Side-chain substitutions in a nanobody directed against a bacterial DUF4286 protein

A helical phenylalanine was the only aromatic residue in the site studied on the target, a bacterial DUF4286 domain-containing protein. Proline, valine, leucine and alanines followed it along the helical surface, and a more polar stretch lay alongside.

Target sequence: MVIYQVLCTVPRAIEDEWRLWMLREHIRDVMNTEMFEHVMVARVLKPADDAHVRYCIQYYAPTLEHYEQYRKDFAPVLQAAHNAKYGGTISIERTVMVTDDAEHVERTERQR

Starting nanobody (VHH) sequence: EVQLVESGGGLVQAGGSLRLSCVASGIILKNGILAWYRQPPGNERDWVATILGGYTAYADSVKGRFTVSRDNAKNTLYLQMNSLEPEDTATYYCWDNRNKIWGQGTLVTVSS

All structures and outcomes were computed, and none was measured experimentally. Residues were numbered sequentially along each chain rather than by an antibody convention.

In the starting model, the nanobody's Ile33 in CDR1 and Asn97 in CDR3 met that phenylalanine, target Phe74. CDR2 lay along target Pro76 to Ala84, while framework residues Tyr37 and Trp47 contacted target Asp73. Each round modified the current lead, initially this design, and all substitutions were in the nanobody.

Round 1 introduced Tyr55→Lys + Asn97→Asp. Tyr55 had rested on target Ala81 and Ala84, and Asn97 had touched target Phe74 and hydrogen-bonded to the Asn32 backbone. The variant was predicted to bind much more weakly. It could not be placed reliably on the target, possibly because charged groups suited neither the alanine surface nor the surroundings of the phenylalanine.

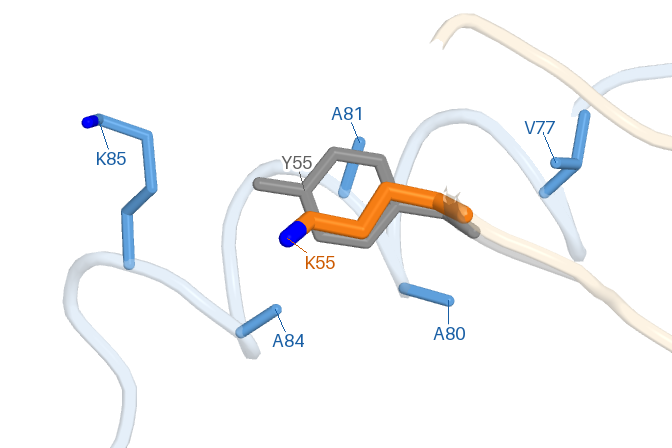
Tyr55→Lys near target Ala81 and Ala84, with the old side chain in gray, the new one in orange and target residues in blue. Here and below, any dashes link polar atoms that lie close in one sampled model; a bond that most other predictions lack is treated as absent in the text.

In round 2, Ile33→Asn + Tyr55→Met replaced residues that had touched target Phe74 and the Ala81–Ala84 patch, respectively. The pair was expected to reduce affinity. No dependable binding geometry emerged, although a polar amide was plausibly a poor substitute for hydrocarbon against the phenyl ring.

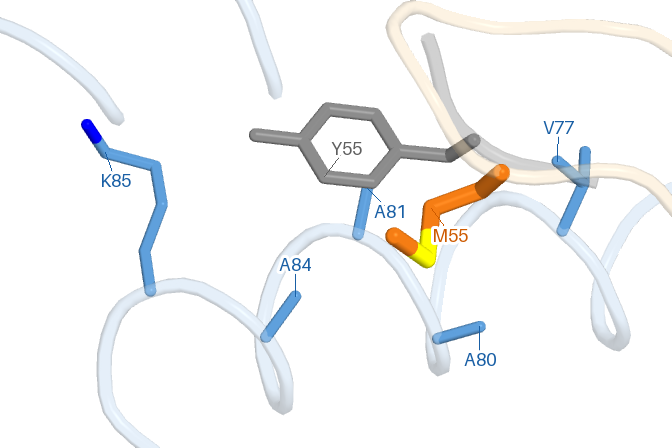
Tyr55→Met beside target Ala80, Ala81 and Ala84.

Round 3 combined Tyr55→Trp + Lys100→Tyr, changing the ring over the target's alanines and a CDR3 lysine that had touched target Glu34 and hydrogen-bonded to the Asn32 backbone. Much weaker binding was predicted. The complex was too uncertain to show whether the bulkier ring or the loss of a positive charge near Glu34 was responsible.

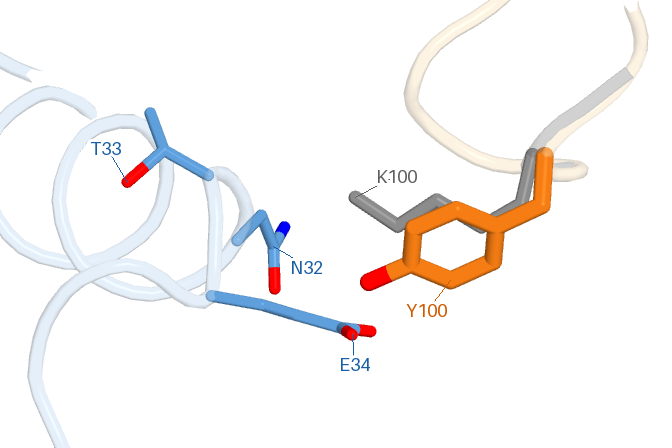
Lys100→Tyr, overlaid on the earlier design's pose, near target Asn32 and Glu34.

Leu52→Arg + Ala57→Val followed in round 4. Within CDR2, Leu52 had contacted target Asp29 and Val77, and Ala57 had contacted Pro76 and Val77. These substitutions were expected to hurt binding severely. Arginine could in principle have paired with Asp29, but no credible arrangement was obtained to support this.

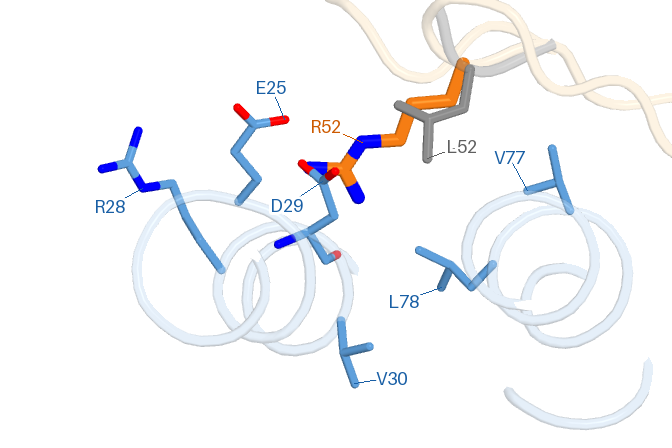
Leu52→Arg, overlaid on the earlier design's pose, near target Asp29, Val77 and Leu78.

Round 5 tested Thr50→Ile + Thr56→Arg, also in CDR2. Thr50 had leaned on target Val77, whereas Thr56 had only grazed Val77 and Ala80. Predicted affinity fell. The variant's placement was uncertain, leaving no contacts to explain the decline.

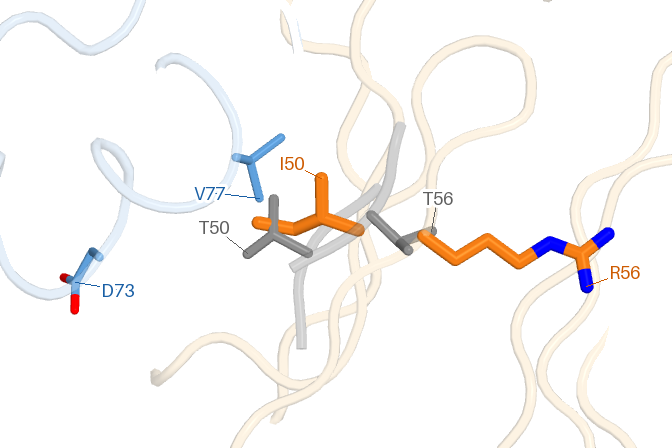
Thr50→Ile + Thr56→Arg with target Asp73 and Val77.

Round 6, still working from the starting design, introduced Ile33→Leu + Gly54→Glu. Ile33 had touched target Phe74, and Gly54 in CDR2 had made no persistent contact. This variant was predicted to bind much more tightly and became the current lead. Leu33 reached target Val77 and Leu78 as well as Phe74, while Glu54 found no steady partner. Binder Leu52 gained contact with target Ala81, and Tyr55 with Val77 and Ala80, although Tyr37, Trp47 and Ala57 each lost some packing. Leucine, which branches farther from the backbone, probably fitted the hydrophobic cluster better, but its effect was not separated from that of Glu54.

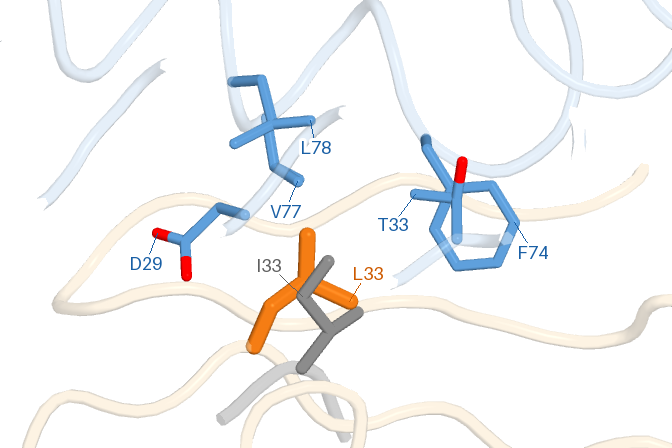
Ile33→Leu among target Phe74, Val77 and Leu78.

In round 7, the current lead received Thr50→Lys + Ala57→Ile. Thr50 had by now hydrogen-bonded to the backbone of target Asp73 while touching Val77, and Ala57 had rested on Pro76. A large reduction in affinity was expected. Lys50 kept the backbone bond but exchanged Val77 for Phe74, and Ile57 touched Pro76 and Val77. Elsewhere, binder Trp47 replaced Tyr37 in hydrogen bonding to Asp73, Tyr55 lost Val77, and Arg98 gained contacts with target Glu25 and Arg28. The larger side chains seemed to have shifted the nanobody on the helix.

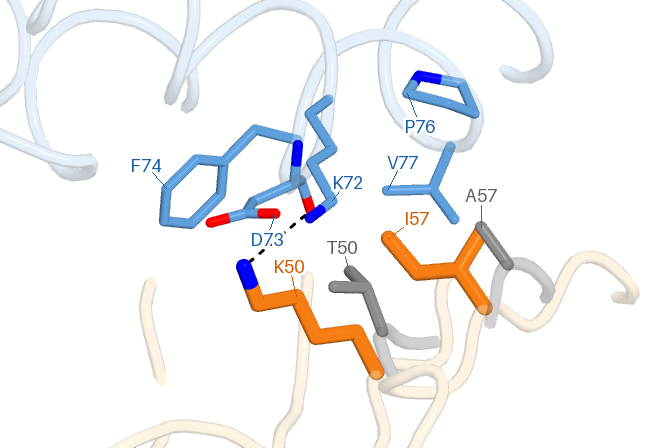
Thr50→Lys + Ala57→Ile beside target Asp73, Phe74, Pro76 and Val77.

Round 8 paired Leu33→Tyr + Arg98→Phe. Leu33 had occupied the target's Phe74–Val77–Leu78 cluster, and Arg98 in CDR3 had bonded through its backbone to target Asn32 while lying near the similarly charged Arg28. The design was predicted to bind far more weakly. No well-defined complex resulted, and any relief of repulsion may have been outweighed by crowding a hydroxyl-bearing ring into the cluster.

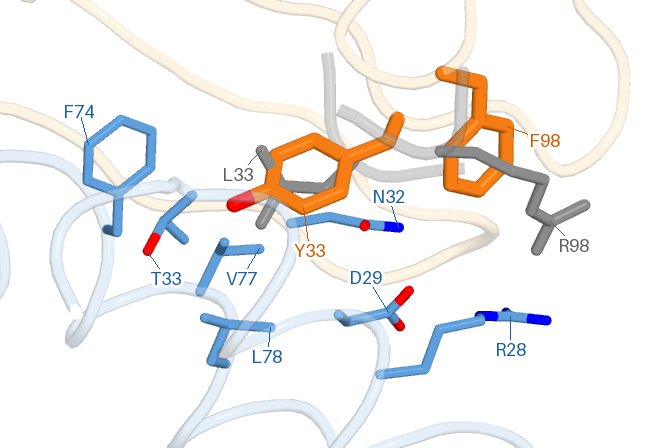
Leu33→Tyr + Arg98→Phe with target Arg28, Asn32, Phe74 and Leu78.

Thr50→Ser + Leu52→Tyr was examined in round 9. Thr50 had engaged target Asp73 and Val77, and Leu52 had covered Val77, Leu78 and Ala81. The combination was expected to hurt binding. Those contacts all persisted, and Tyr52 added a hydrogen bond to target Asp29, so the contacts did not account for the result.

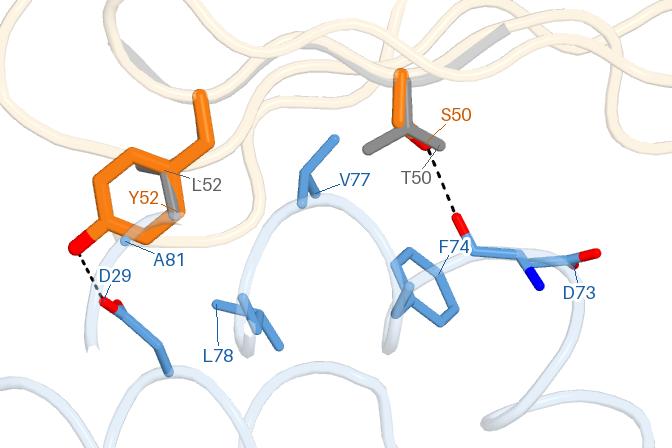
Thr50→Ser + Leu52→Tyr near target Asp29, Asp73, Val77 and Ala81.

Round 10 applied Thr50→Ile + Tyr55→Asp to the threonine bonded to target Asp73 and the ring spanning Val77, Ala80, Ala81 and Ala84. Computed affinity dropped sharply. Ile50 retained Val77 but lacked a hydroxyl for the bond, and Asp55 merely brushed Ala84. Binder Leu33, Tyr37 and Trp47 also lost interactions with target Phe74, Asp73 and Lys72, respectively. A short carboxylate was probably poor cover for so nonpolar a surface.

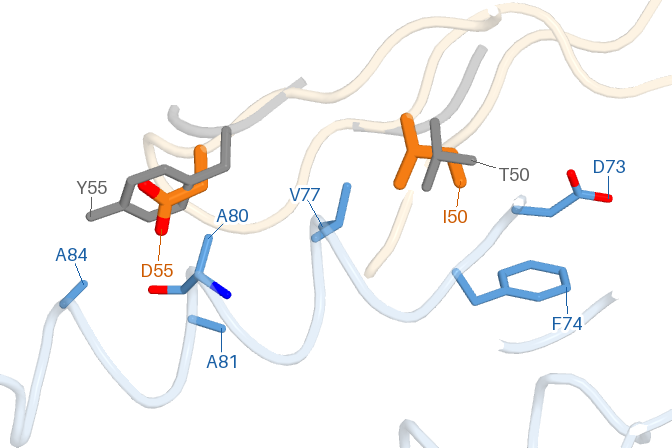
Thr50→Ile + Tyr55→Asp along target Asp73, Val77, Ala81 and Ala84.

In round 11, Leu33→Ile + Ala57→Val altered the residues on the target's hydrophobic cluster and on Pro76. The variant was predicted to bind much more weakly. Ile33 touched target Asp29, Phe74 and Leu78 but not Val77, Val57 touched both Pro76 and Val77, and binder Thr50 moved from Val77 to Phe74. The β-branched replacements may have disturbed packing around Val77, and the retained Glu54 did not prevent the decline.

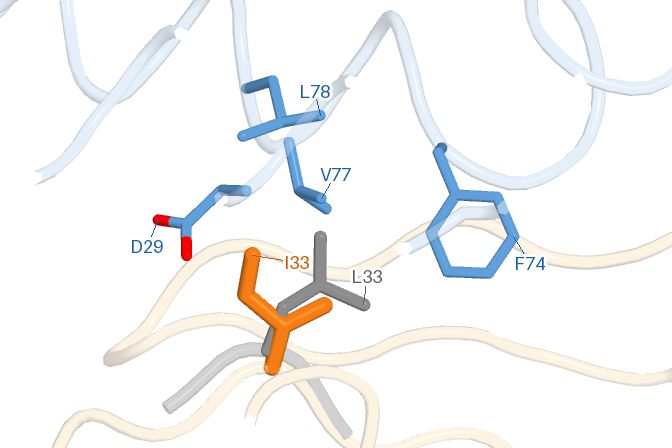
Leu33→Ile with target Asp29, Phe74, Val77 and Leu78.

Round 12 brought Thr50→Glu + Leu52→Ile. Both original residues had touched target Val77, with Thr50 also bonding to Asp73 and Leu52 reaching Leu78 and Ala81. The pair was expected to reduce affinity greatly. Modelling gave no trustworthy pose, though a carboxylate close to the acidic Asp73 was a plausible liability.

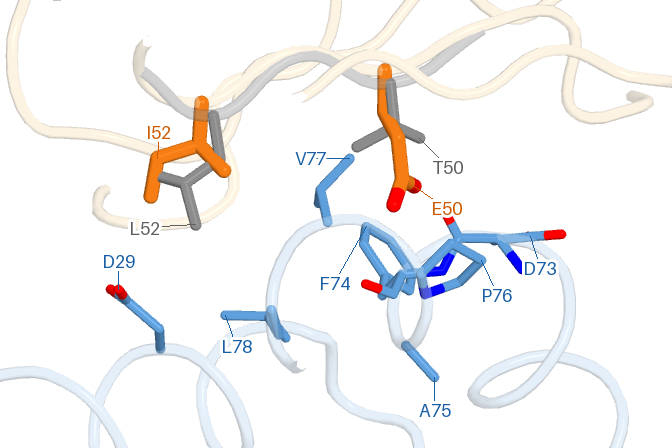
Thr50→Glu + Leu52→Ile, overlaid on the earlier design's pose, near target Asp73, Val77 and Leu78.

Round 13 tested Leu33→Phe + Asn97→Tyr. Leu33 had sat in the hydrophobic cluster, while Asn97 had hydrogen-bonded to target Asp29, Asn32 and Thr33. Predicted affinity was essentially unchanged, and the current lead was kept. Phe33 contacted target Asp29, Thr33 and Leu78, and Tyr97 lay against Asn32, Thr33 and Phe74. New aromatic packing may have offset the lost hydrogen bonds, which included those from binder Tyr37 and Thr50 to Asp73.

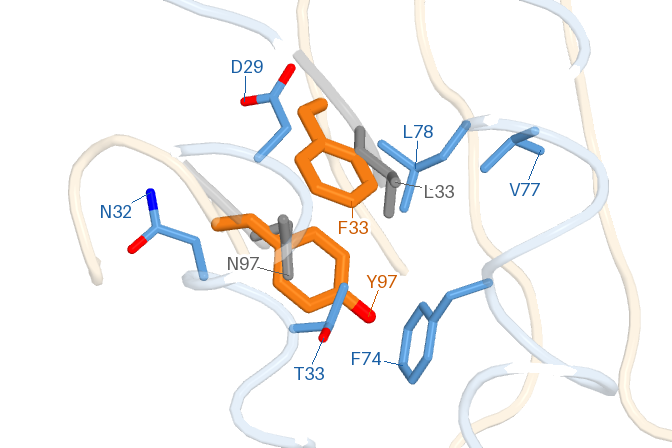
Leu33→Phe + Asn97→Tyr among target Asp29, Asn32, Thr33 and Phe74.

Thr50→Asp + Lys100→Tyr was introduced in round 14. Thr50 had bonded to the target's Asp73 backbone, and Lys100 had touched Asn32 and formed a salt bridge with Glu34. These substitutions were expected to hurt binding considerably. Asp50 kept only its contact with target Val77, and Tyr100 preserved the packing but replaced the salt bridge with a hydrogen bond. Binder Tyr37, Trp47 and Ala57 also lost interactions. Poorer charge complementarity with the acidic Asp73 and Glu34 was a likely cause.

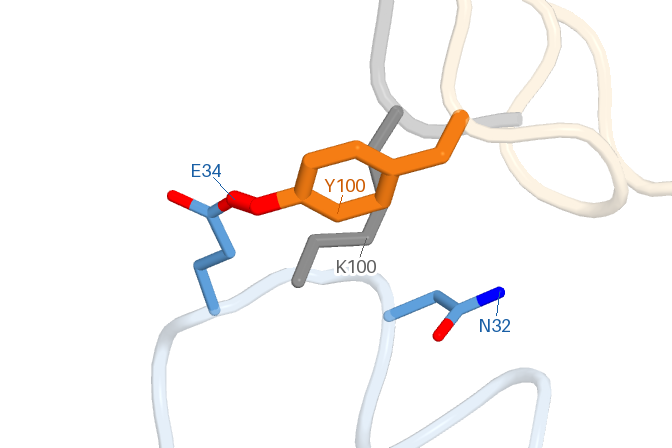
Lys100→Tyr beside target Asn32 and Glu34.

Round 15 combined Gly53→His + Ala57→Asn in CDR2, where Gly53 had lacked a stable contact and Ala57 had touched target Pro76. Tighter binding was predicted, and the variant became the current lead. Asn57 stayed against Pro76 and added a hydrogen bond to the backbone of target Lys72. His53 only skimmed target Ala81, and binder Asn97 lost its packing against Thr33. The new bond, unavailable to the valine and isoleucine side chains tried earlier, offered the simplest explanation, though His53 may have contributed.

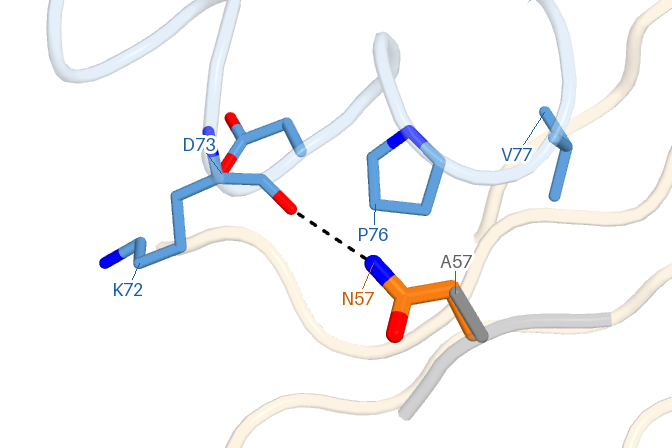
Ala57→Asn near target Lys72, Asp73 and Pro76.

In round 16, Asn31→Gly + Tyr55→Phe changed a CDR1 residue with no lasting contact and the ring that, in the current lead, had covered target Val77, Ala80 and Ala81. The pair was expected to enhance affinity and was retained. Phe55 kept those contacts and extended to Ala84, while Gly31 likewise had no steady partner. A ring without a hydroxyl may have better matched this nonpolar face, although glycine could also have altered its loop.

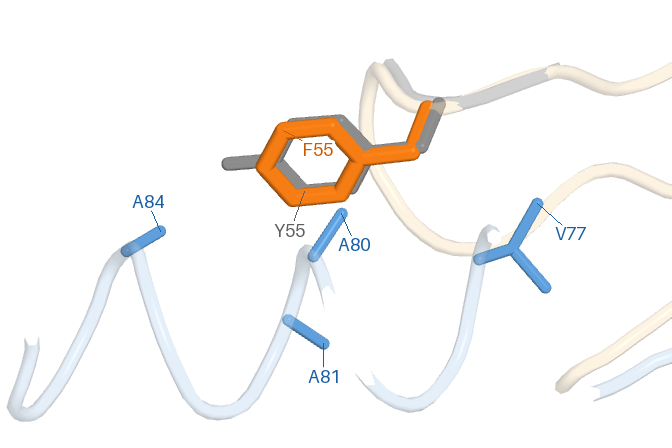
Tyr55→Phe over target Val77, Ala80, Ala81 and Ala84.

The best design overall carried Asn31→Gly + Ile33→Leu + Gly53→His + Gly54→Glu + Tyr55→Phe + Ala57→Asn and was predicted to bind far more tightly than the starting nanobody, through a confidently modelled interface.

Final sequence: EVQLVESGGGLVQAGGSLRLSCVASGIILKGGLLAWYRQPPGNERDWVATILHEFTNYADSVKGRFTVSRDNAKNTLYLQMNSLEPEDTATYYCWDNRNKIWGQGTLVTVSS

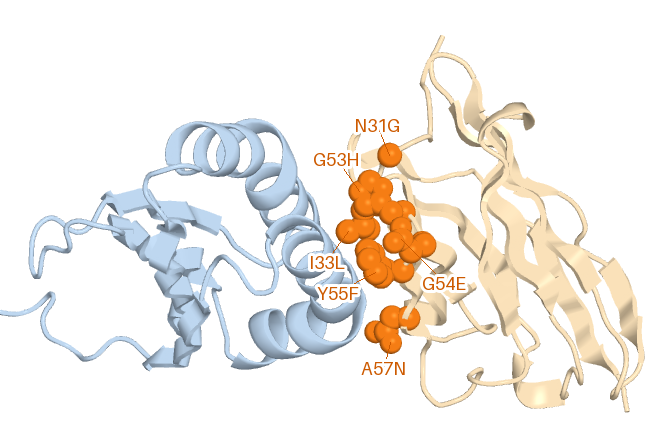
The final complex, with the target in pale blue, the nanobody in pale orange and side chains differing from the start as orange spheres.

Because substitutions came in pairs, preferences at single positions remained inferences. The predictions favored nonpolar cover for the target surface from Phe74 to Ala84, centered on Val77 and supplied by binder Leu33, Leu52 and Phe55, with Trp95 against Phe74 and Trp47 against Lys72 and Asp73. Around this core they favored compact, neutral side chains able to bond to the target's backbone: Thr50 to Asp73, Asn57 to Lys72, and Asn97 to Asp29 and Thr33, although Tyr97 was tolerated together with Phe33. Lysine at binder position 100 complemented target Glu34. The disfavored designs included all those that replaced Thr50 or Leu52, put a charge, methionine or tryptophan at 55, placed asparagine or tyrosine at 33, introduced a β-branched residue at 57, or exchanged Lys100 for tyrosine.